Student: The target is the DUF2004 domain-containing protein from Clostridium.
Target sequence: MKKDMILSVLEAEGLSEFDEIEYKKDFLVVDSYYVFDKAEIEAAISFANDNYKAEKDDTWYEEYYFPYLYDIAGDNIQEVLEELSEDEGVNAQLTICEMDIRSSDRCELLIVVSNNDFDMDKVLEDIEK
Starting minibinder: QLSPEVRARLRRAVINEDLFVALMHQFKREANAEFAARGISAAERRRLTKRYVDEILRFGRRARRELRRAAA

Predicted structure:
């Protein structure tokens, strides 16, 4: 598995601050941040305002703004992982670490890549303890 | 799908985040107005403009990646 190439591809798509988590042979497990650009942030604001006309409160953030940004990050990186899987013959999955990002330009996500088939829920459970 | 004219304007704006954002908002407003002129409901217009903005964002991300690769 070409770990350096995989990380370089992910960085080019907006991920940063990679922290590799030791797991098993033939696995790449990384914790990282998707850094939203200004256009993505402004689009999320516009979307939330279009769909929720009251003042910017918890509902504005939790029902419209955060889900919009999580969908952007997830969709963009999932598309990259699908291409990587096809090109390199690996299995790759992600999960978004939901967090309060009201004053942040990024969200945390975990990516798992392996030459072997794997169960994401199993990997997540294993890593937690 | 983005027209050739829209793509060209967005590509020229990619290096300037403020200009790109301004164009994104302008194109969103223009698309919504066009949909409204065609009688498309407000709910459907919100869905269509979201899809259109998603295309603009994807185009911008790809164009910025290409610029970084060319500069390296």
């Amino acid at each position: 598995m070409k770990k350096d190439m995989i990380l370089s591809v992910l960085e080019a798509e907006g991920l940063s601050e990679f922290d590799e988590i030791e797991y098993k042979k033939d696995f790449l497990v990384v914790d990282s941040y998707y850094v939203f650009d200004k256009a993505e942030i402004e689009a999320a604001i516009s979307f939330a305002n279009d769909n929720y006309k009251a003042e910017k409160d918890d509902t504005w953030y939790e029902e419209y703004y955060f889900p919009y940004l999580y969908d952007i990050a997830g969709d963009n990186i999932q598309e990259v992982l699908e291409e990587l899987s096809e090109d390199e013959g690996v299995n790759a999955q992600l999960t978004i670490c939901e967090m309060d990002i009201r004053s942040s330009d990024r969200c945390e996500l975990l990516i798992v890549v392996s030459n072997n088939d794997f169960d994401m829920d199993k990997v997540l459970e294993d890593i937690e303890k | 799908q983005l027209s050739p004219e829209v793509r060209a304007r967005l590509r020229r704006a990619v290096i300037n985040e403020d200009l790109f954002v301004a164009l994104m908002h302008q194109f969103k407003r223009e698309a919504n107005a066009e949909f409204a002129a065609r009688g498309i409901s407000a709910a459907e217009r919100r869905r269509l403009t979201k899809r259109y903005v998603d295309e603009i964002l994807r185009f911008g991300r790809r164009a910025r990646r290409e610029l970084r690769r060319a500069a390296a």
Every structure and every binding effect discussed here comes from computation; none has been measured in a laboratory.

Student: The first variant is D18E/R65I. D18 is on the binder's helix 2 and R65 on its helix 3. What happens?

Tutor: The calculation is indifferent: the variant ranks about level with the start, which stays the working design. D18 forms a salt bridge with the target's K38, and E18 keeps it. R65 lies against target A12 and E13 and pairs with E13's charge; I65 keeps only contact with E13. Elsewhere, binder R58 gains a salt bridge with target E79, which may offset that loss.

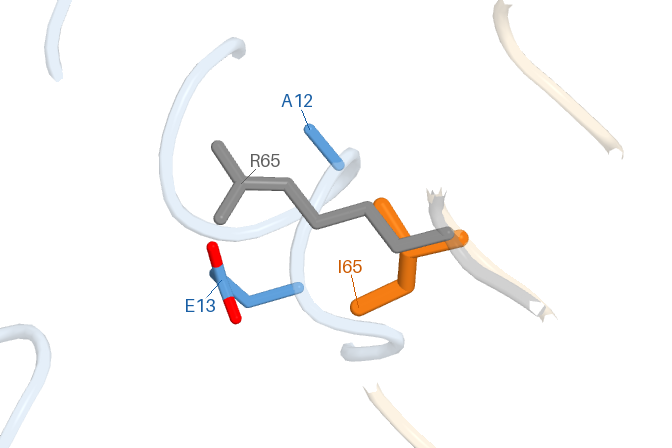
Close-up of R65I, with the old side chain gray, the new one orange, and target residues A12 and E13 blue. The close-ups each come from a single predicted structure, whose polar contacts are dashed; the description keeps to bonds found in a majority of the models.

Student: Now L57E/R65I, both on helix 3. Does a charge at 57 work?

Tutor: This variant is strongly disfavored by the calculation, so the working design is unchanged. L57 nestles against the target's A39, E40 and A43. With the double mutation, the model no longer places the binder confidently, so there are no new contacts to read. R65I was tolerated beside D18E, which points suspicion at L57E. A likely reason is that glutamate swaps a greasy side chain for a negative charge near target E40, also negative.

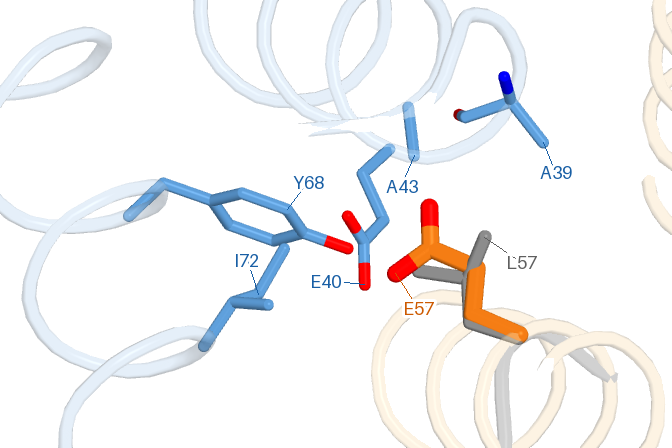
Close-up of L57E, the variant laid onto the earlier design's pose, with target residues A39, E40, A43, Y68 and I72.

Student: Next is M24Y/K28H, two helix 2 positions facing the target.

Tutor: It is predicted to destabilize the complex by a wide margin, and the working design stands. M24 touches target A39, E42 and A43; Y24 keeps the last two but loses A39. K28 hydrogen-bonds to target S46 and forms a salt bridge with D50, while H28 has no steady contact at all. Losing the lysine's positive charge beside D50 plausibly hurts, though the pair doesn't show how much each mutation costs.

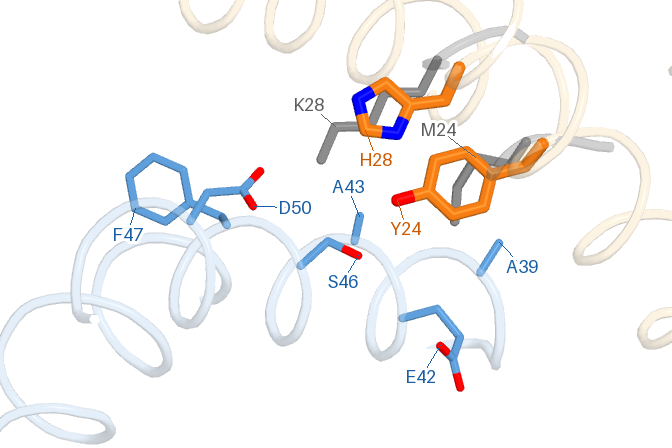
Close-up of M24Y and K28H, with target residues A39, E42, A43, S46, F47 and D50.

Student: What about E17K/V53F? E17 is on helix 2, V53 on helix 3.

Tutor: Strongly disfavored again, and not carried forward. E17 rests against target K38, but K17 finds no steady partner, perhaps because two lysines repel. V53 only grazes target A43 and Y68; F53 makes fuller contact with A43 and S46. Several binder arginines also pick up contacts, so added contacts alone don't guarantee a better prediction. Which mutation does the damage isn't resolved.

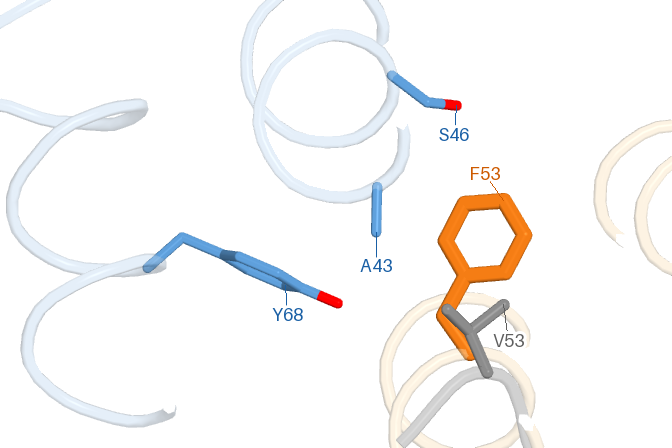
Close-up of V53F, with target residues A43, S46 and Y68.

Student: D18P/R61A, then: a proline within helix 2 and a trimmed arginine on helix 3.

Tutor: The calculation rejects this one heavily, and the working design stays put. D18 holds its salt bridge with target K38, and R61 lies along target N76. The variant has no confidently predicted pose. Proline tends to disrupt a helix when placed inside it, so D18P is a reasonable suspect, but R61A also removes a large side chain and wasn't tested separately.

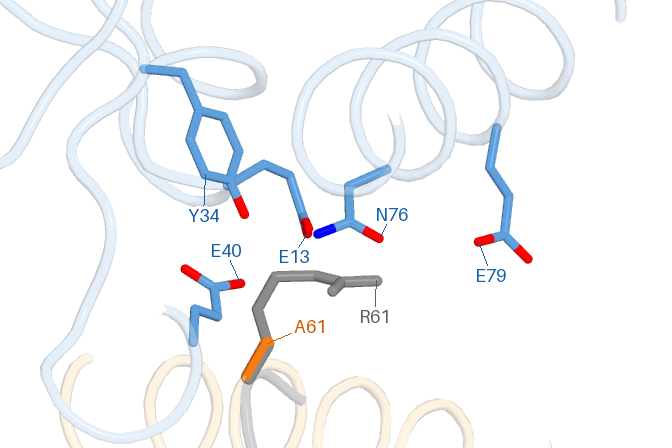
Close-up of R61A, the variant laid onto the earlier design's pose, with target residues E13, Y34, E40, N76 and E79.

Student: And R46W/L57R, both on helix 3? This time the charge at 57 is positive.

Tutor: It is predicted to destabilize the complex severely, so nothing changes in the working design. R46 sits by target D50, and L57 still occupies its place against A39, E40 and A43. Again the pose isn't confident. Both charged replacements at 57 now appear in failed variants, which fits a site that prefers a greasy side chain. R46W may contribute too, since it removes a positive charge near D50.

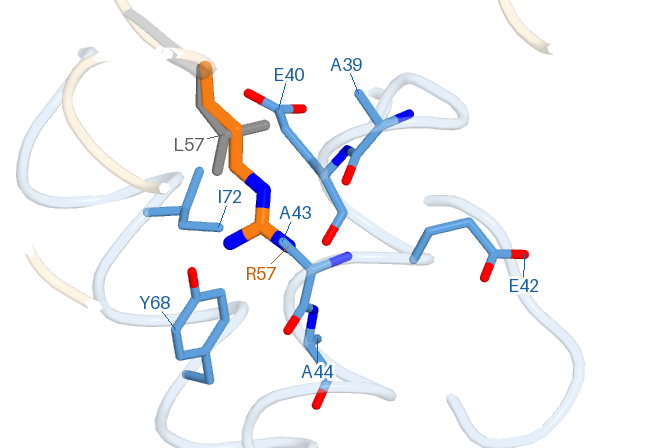
Close-up of L57R, the variant laid onto the earlier design's pose, with target residues A39, E40, E42, A43, A44, Y68 and I72.

Student: Consider H25M/A43P. H25 is on helix 2; the binder's own A43 is on helix 3 and has no steady target contact.

Tutor: This variant is favored by the calculation and becomes the working design. H25 touches target E42, whereas M25 moves to S46. P43 still doesn't reach the target. Nearby, binder E17 gains a hydrogen bond to the backbone of target K38, though it also sits close to the like-charged D37. The contacts don't say which mutation earns the improvement; any benefit from P43 would have to be indirect.

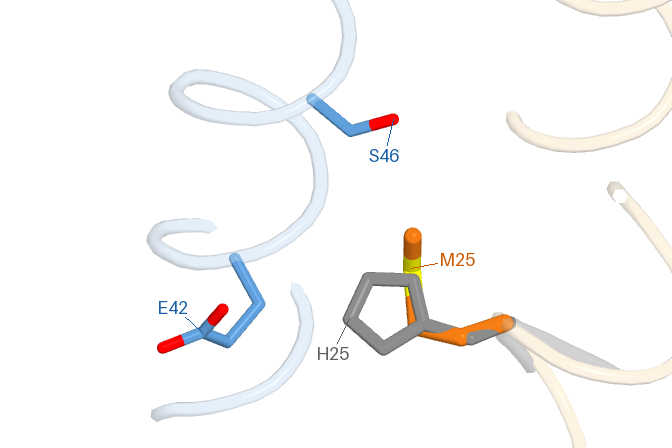
Close-up of H25M, with target residues E42 and S46.

Student: From that design, V21T/N32E, both on helix 2. Isn't E32 close to something acidic?

Tutor: It is, yet the variant is predicted to stabilize the complex, and both mutations are carried forward. T21 keeps V21's contacts with target K38, A39 and E42 and adds a hydrogen bond to A39's backbone. N32 had no steady contact, while E32 lies near target D50, a like charge that shouldn't help by itself. Binder R46 also gains a hydrogen bond to target N51. The pair alone can't show where the gain comes from.

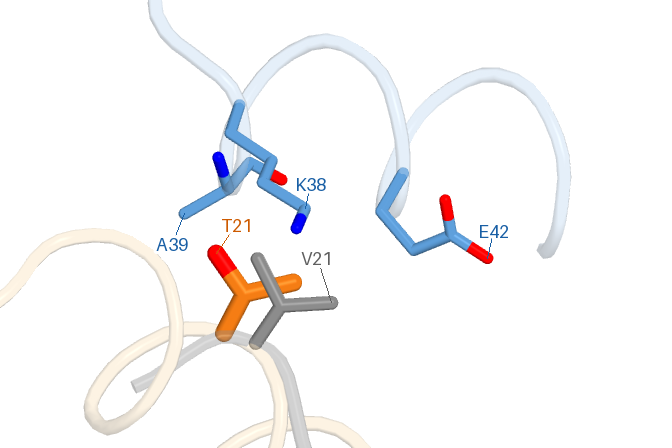
Close-up of V21T, with target residues K38, A39 and E42.

Student: Then T21V/T49S tests the valine again, with a small change on helix 3.

Tutor: Little moves: the prediction is about level, and the working design keeps T21 and T49. V21 loses the hydrogen bond to A39's backbone but still lies against K38, A39 and E42. S49, like T49, only brushes target D50. So that hydrogen bond may be worth little overall, unless T49S compensates for its loss.

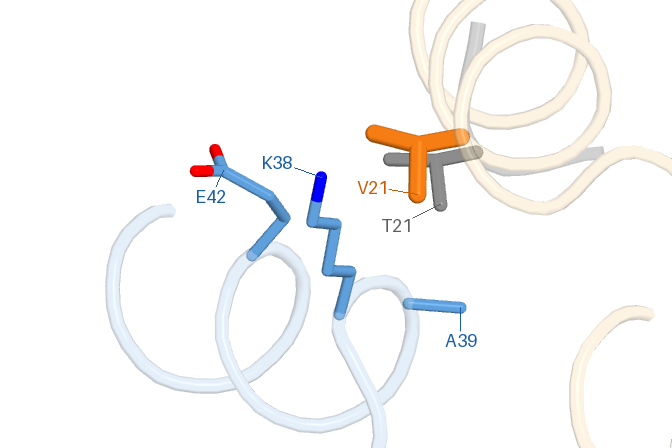
Close-up of T21V, with target residues K38, A39 and E42.

Student: What if both neighboring methionines become tyrosines, M24Y/M25Y?

Tutor: That is strongly disfavored by the calculation, so both methionines remain. M24 touches target A39 and A43, but Y24 keeps only A43. M25 spans E42 and S46; Y25 hydrogen-bonds to E42 and loses S46. Perhaps the bulkier, more rigid rings fit less well here. Y24 also featured in the failed M24Y/K28H, but neither variant isolates it.

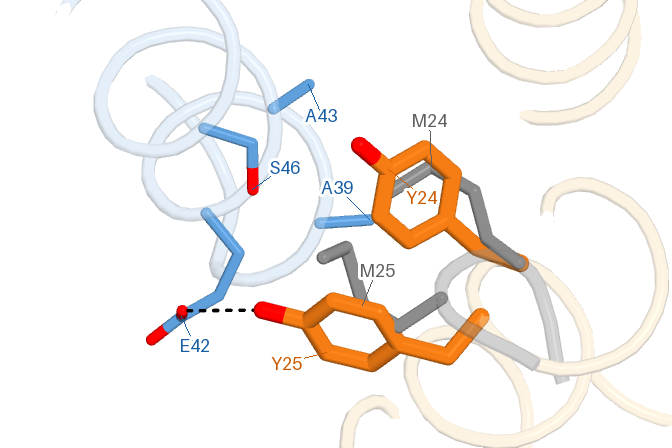
Close-up of M24Y and M25Y, with target residues A39, E42, A43 and S46.

Student: T21V/R62D pairs valine with a charge reversal on helix 3.

Tutor: Another near-tie, and the working design is retained. V21 again keeps its three neighbors without the hydrogen bond. Neither R62 nor D62 has a steady target contact, which may be why reversing that charge matters so little. With two level results, valine and threonine look roughly interchangeable at 21.

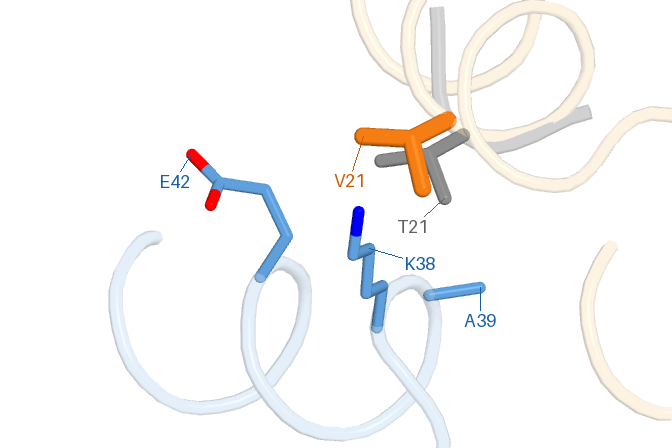
Close-up of T21V, with target residues K38, A39 and E42.

Student: How about T49E/L57V? At 57 that keeps a greasy side chain, only shorter.

Tutor: Still disfavored, though less drastically than the variants with a charge at 57. The working design stays. L57 reaches target A39 and E40, while V57 touches only E40, consistent with its smaller size. E49 meanwhile brings a negative charge close to target D50. Either change could be responsible.

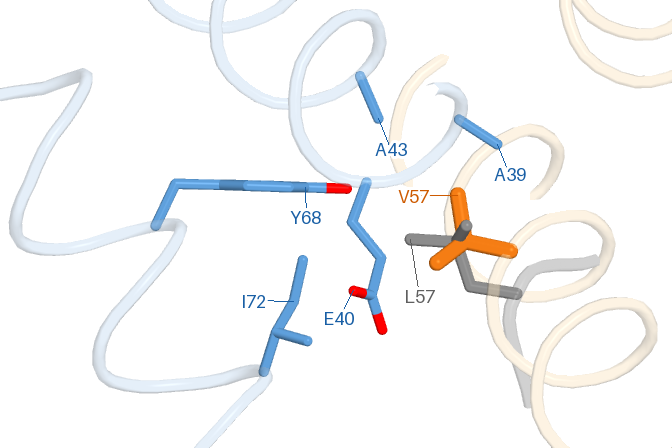
Close-up of L57V, with target residues A39, E40, A43, Y68 and I72.

Student: K28R/V53A keeps the positive charge on helix 2 and trims a side chain on helix 3. Is charge enough at 28?

Tutor: Apparently not in this pairing: the variant is predicted to destabilize the complex badly and is dropped. R28 holds the salt bridge with target D50 but loses K28's hydrogen bond and close contact with S46. A53 loses V53's light touch on target A43, and binder R46 lets go of N51. The smaller alanine may leave a gap, but the two mutations can't be separated.

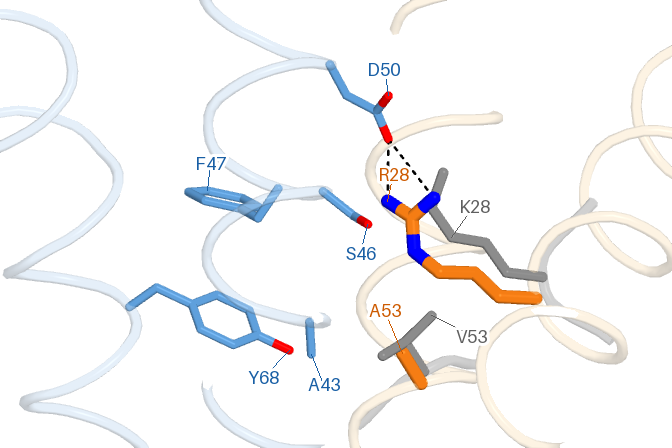
Close-up of K28R and V53A, with target residues A43, S46, F47, D50 and Y68.

Student: Next, E32V/R65K removes the charge near D50 and swaps one positive residue for another.

Tutor: The calculation sees no real difference, so E32 and R65 stay in the working design. V32 has no steady target contact. K65 preserves R65's salt bridges with target E13 and E83, and keeping that positive charge probably explains the tolerance. It also suggests that E32 isn't essential.

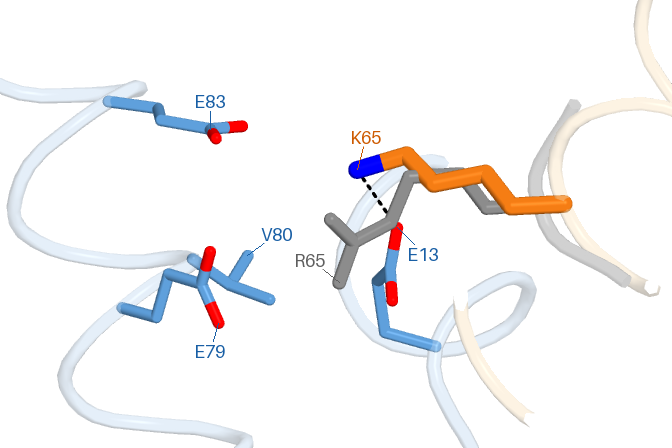
Close-up of R65K, with target residues E13, E79, V80 and E83.

Student: E32I/L57E puts glutamate at 57 again, now in the improved background.

Tutor: Strongly disfavored once more, with no confident pose, and the working design is untouched. L57's contacts with target A39 and E40 have no reliable replacement. Since greasy V32 was tolerated, I32 seems the less likely culprit; a negative charge beside E40 is the simpler explanation.

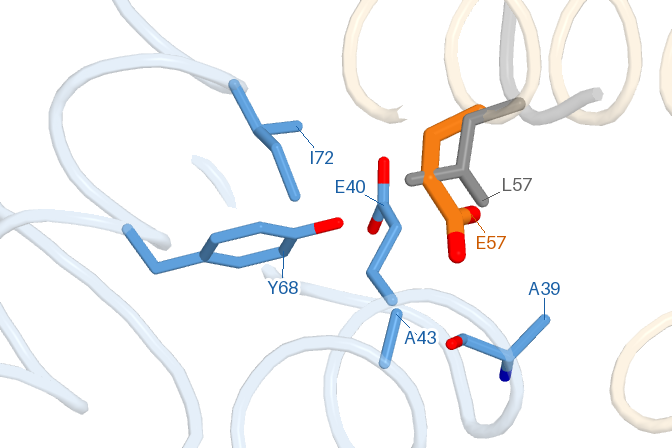
Close-up of L57E, with target residues A39, E40, A43, Y68 and I72.

Student: And M24N/R64K? One is on helix 2, the other on helix 3.

Tutor: The prediction falls sharply, so M24 and R64 are kept. N24 merely grazes target A39 and no longer reaches A43. K64 retains R64's salt bridge with target D37, which makes M24N the likelier problem: asparagine is shorter and more polar than methionine. E17 also loses its hydrogen bond to K38's backbone.

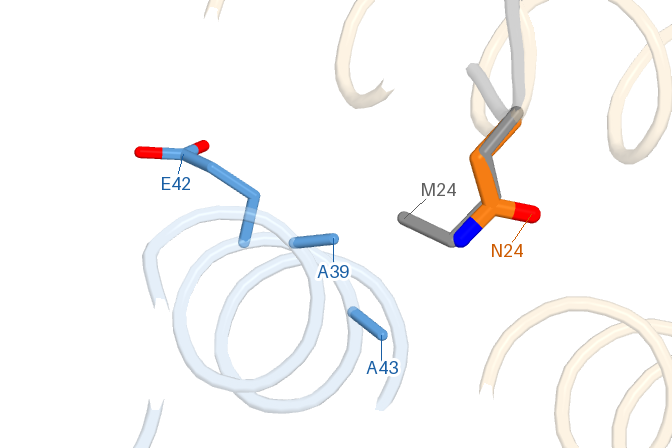
Close-up of M24N, with target residues A39, E42 and A43.

Student: K28Q/R61M takes a positive charge off each helix. Can the remaining contacts cope?

Tutor: Not fully: the variant is disfavored, though not among the worst, and the working design holds. Q28 keeps the hydrogen bond to target S46 but loses the salt bridge with D50. M61 still lies against N76, but R61's salt bridge with E13 and hydrogen bond to Y34 are gone. Lost charge pairing is a plausible cause, shared in unknown proportion.

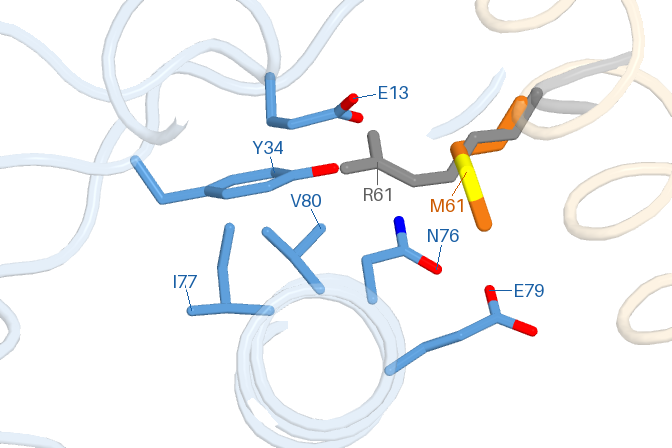
Close-up of R61M, with target residues E13, Y34, N76, I77, E79 and V80.

Student: T21W/M25Y puts two large aromatics on helix 2. Do they fill space usefully?

Tutor: The calculation says no, emphatically, and neither is adopted. W21 still touches target K38, A39 and E42 but lacks T21's hydrogen bond. Y25 has no steady contact, and E17 loses its contacts with K38. The added bulk may disturb the neighborhood, though the blame can't be divided.

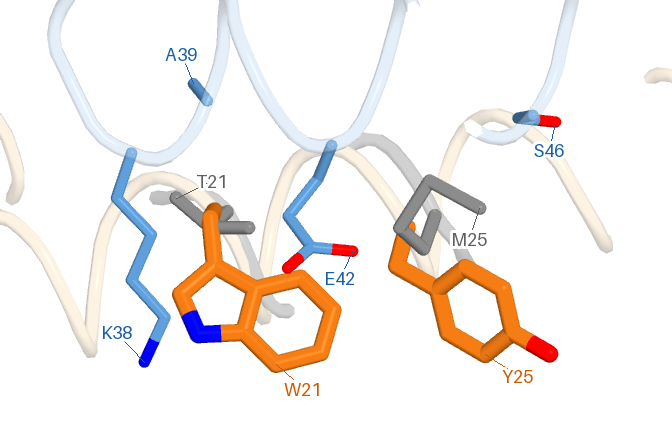
Close-up of T21W and M25Y, with target residues K38, A39, E42 and S46.

Student: So which design comes out on top?

Tutor: The one carrying H25M, A43P, V21T and N32E. It is predicted to bind better than the start, with a confidently modelled interface.
Final design: QLSPEVRARLRRAVINEDLFTALMMQFKREAEAEFAARGISAPERRRLTKRYVDEILRFGRRARRELRRAAA

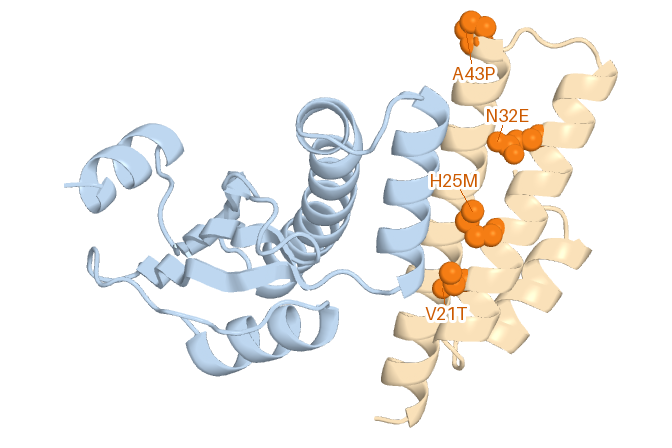
The whole final complex, target pale blue and binder pale orange, with the side chains that differ from the start as orange spheres.

Student: What does this target want from a binder?

Tutor: The predictions favor a greasy center with positive charge around it. At 57, keep leucine against target A39 and E40: every variant with a charge there fails badly, and the one with valine is weaker, though T49E came with it. At 24, methionine suits A39 and A43; tyrosine and asparagine appear only in poor variants. At 25, methionine arrived with a gain, while tyrosine appears only in failures.

Around that center, the target is rich in acids. Lysine at 28 serves both S46 and D50, and histidine, arginine and glutamine all appear in losing pairs. Arginine at 61 meets E13, Y34 and N76. At 64 and 65, a positive charge facing D37, or E13 and E83, seems to matter more than the choice of arginine or lysine, although isoleucine at 65 was tolerated once. An acid at 18 suits K38, as does E17.

Position 21 accepts valine or threonine, but tryptophan came with a sharp loss. The predictions advise against charges at 57, proline at 18, and bulky aromatics at 21, 24 or 25. Apart from 57, where the evidence repeats, most of these cautions rest on paired mutations and deserve testing one at a time.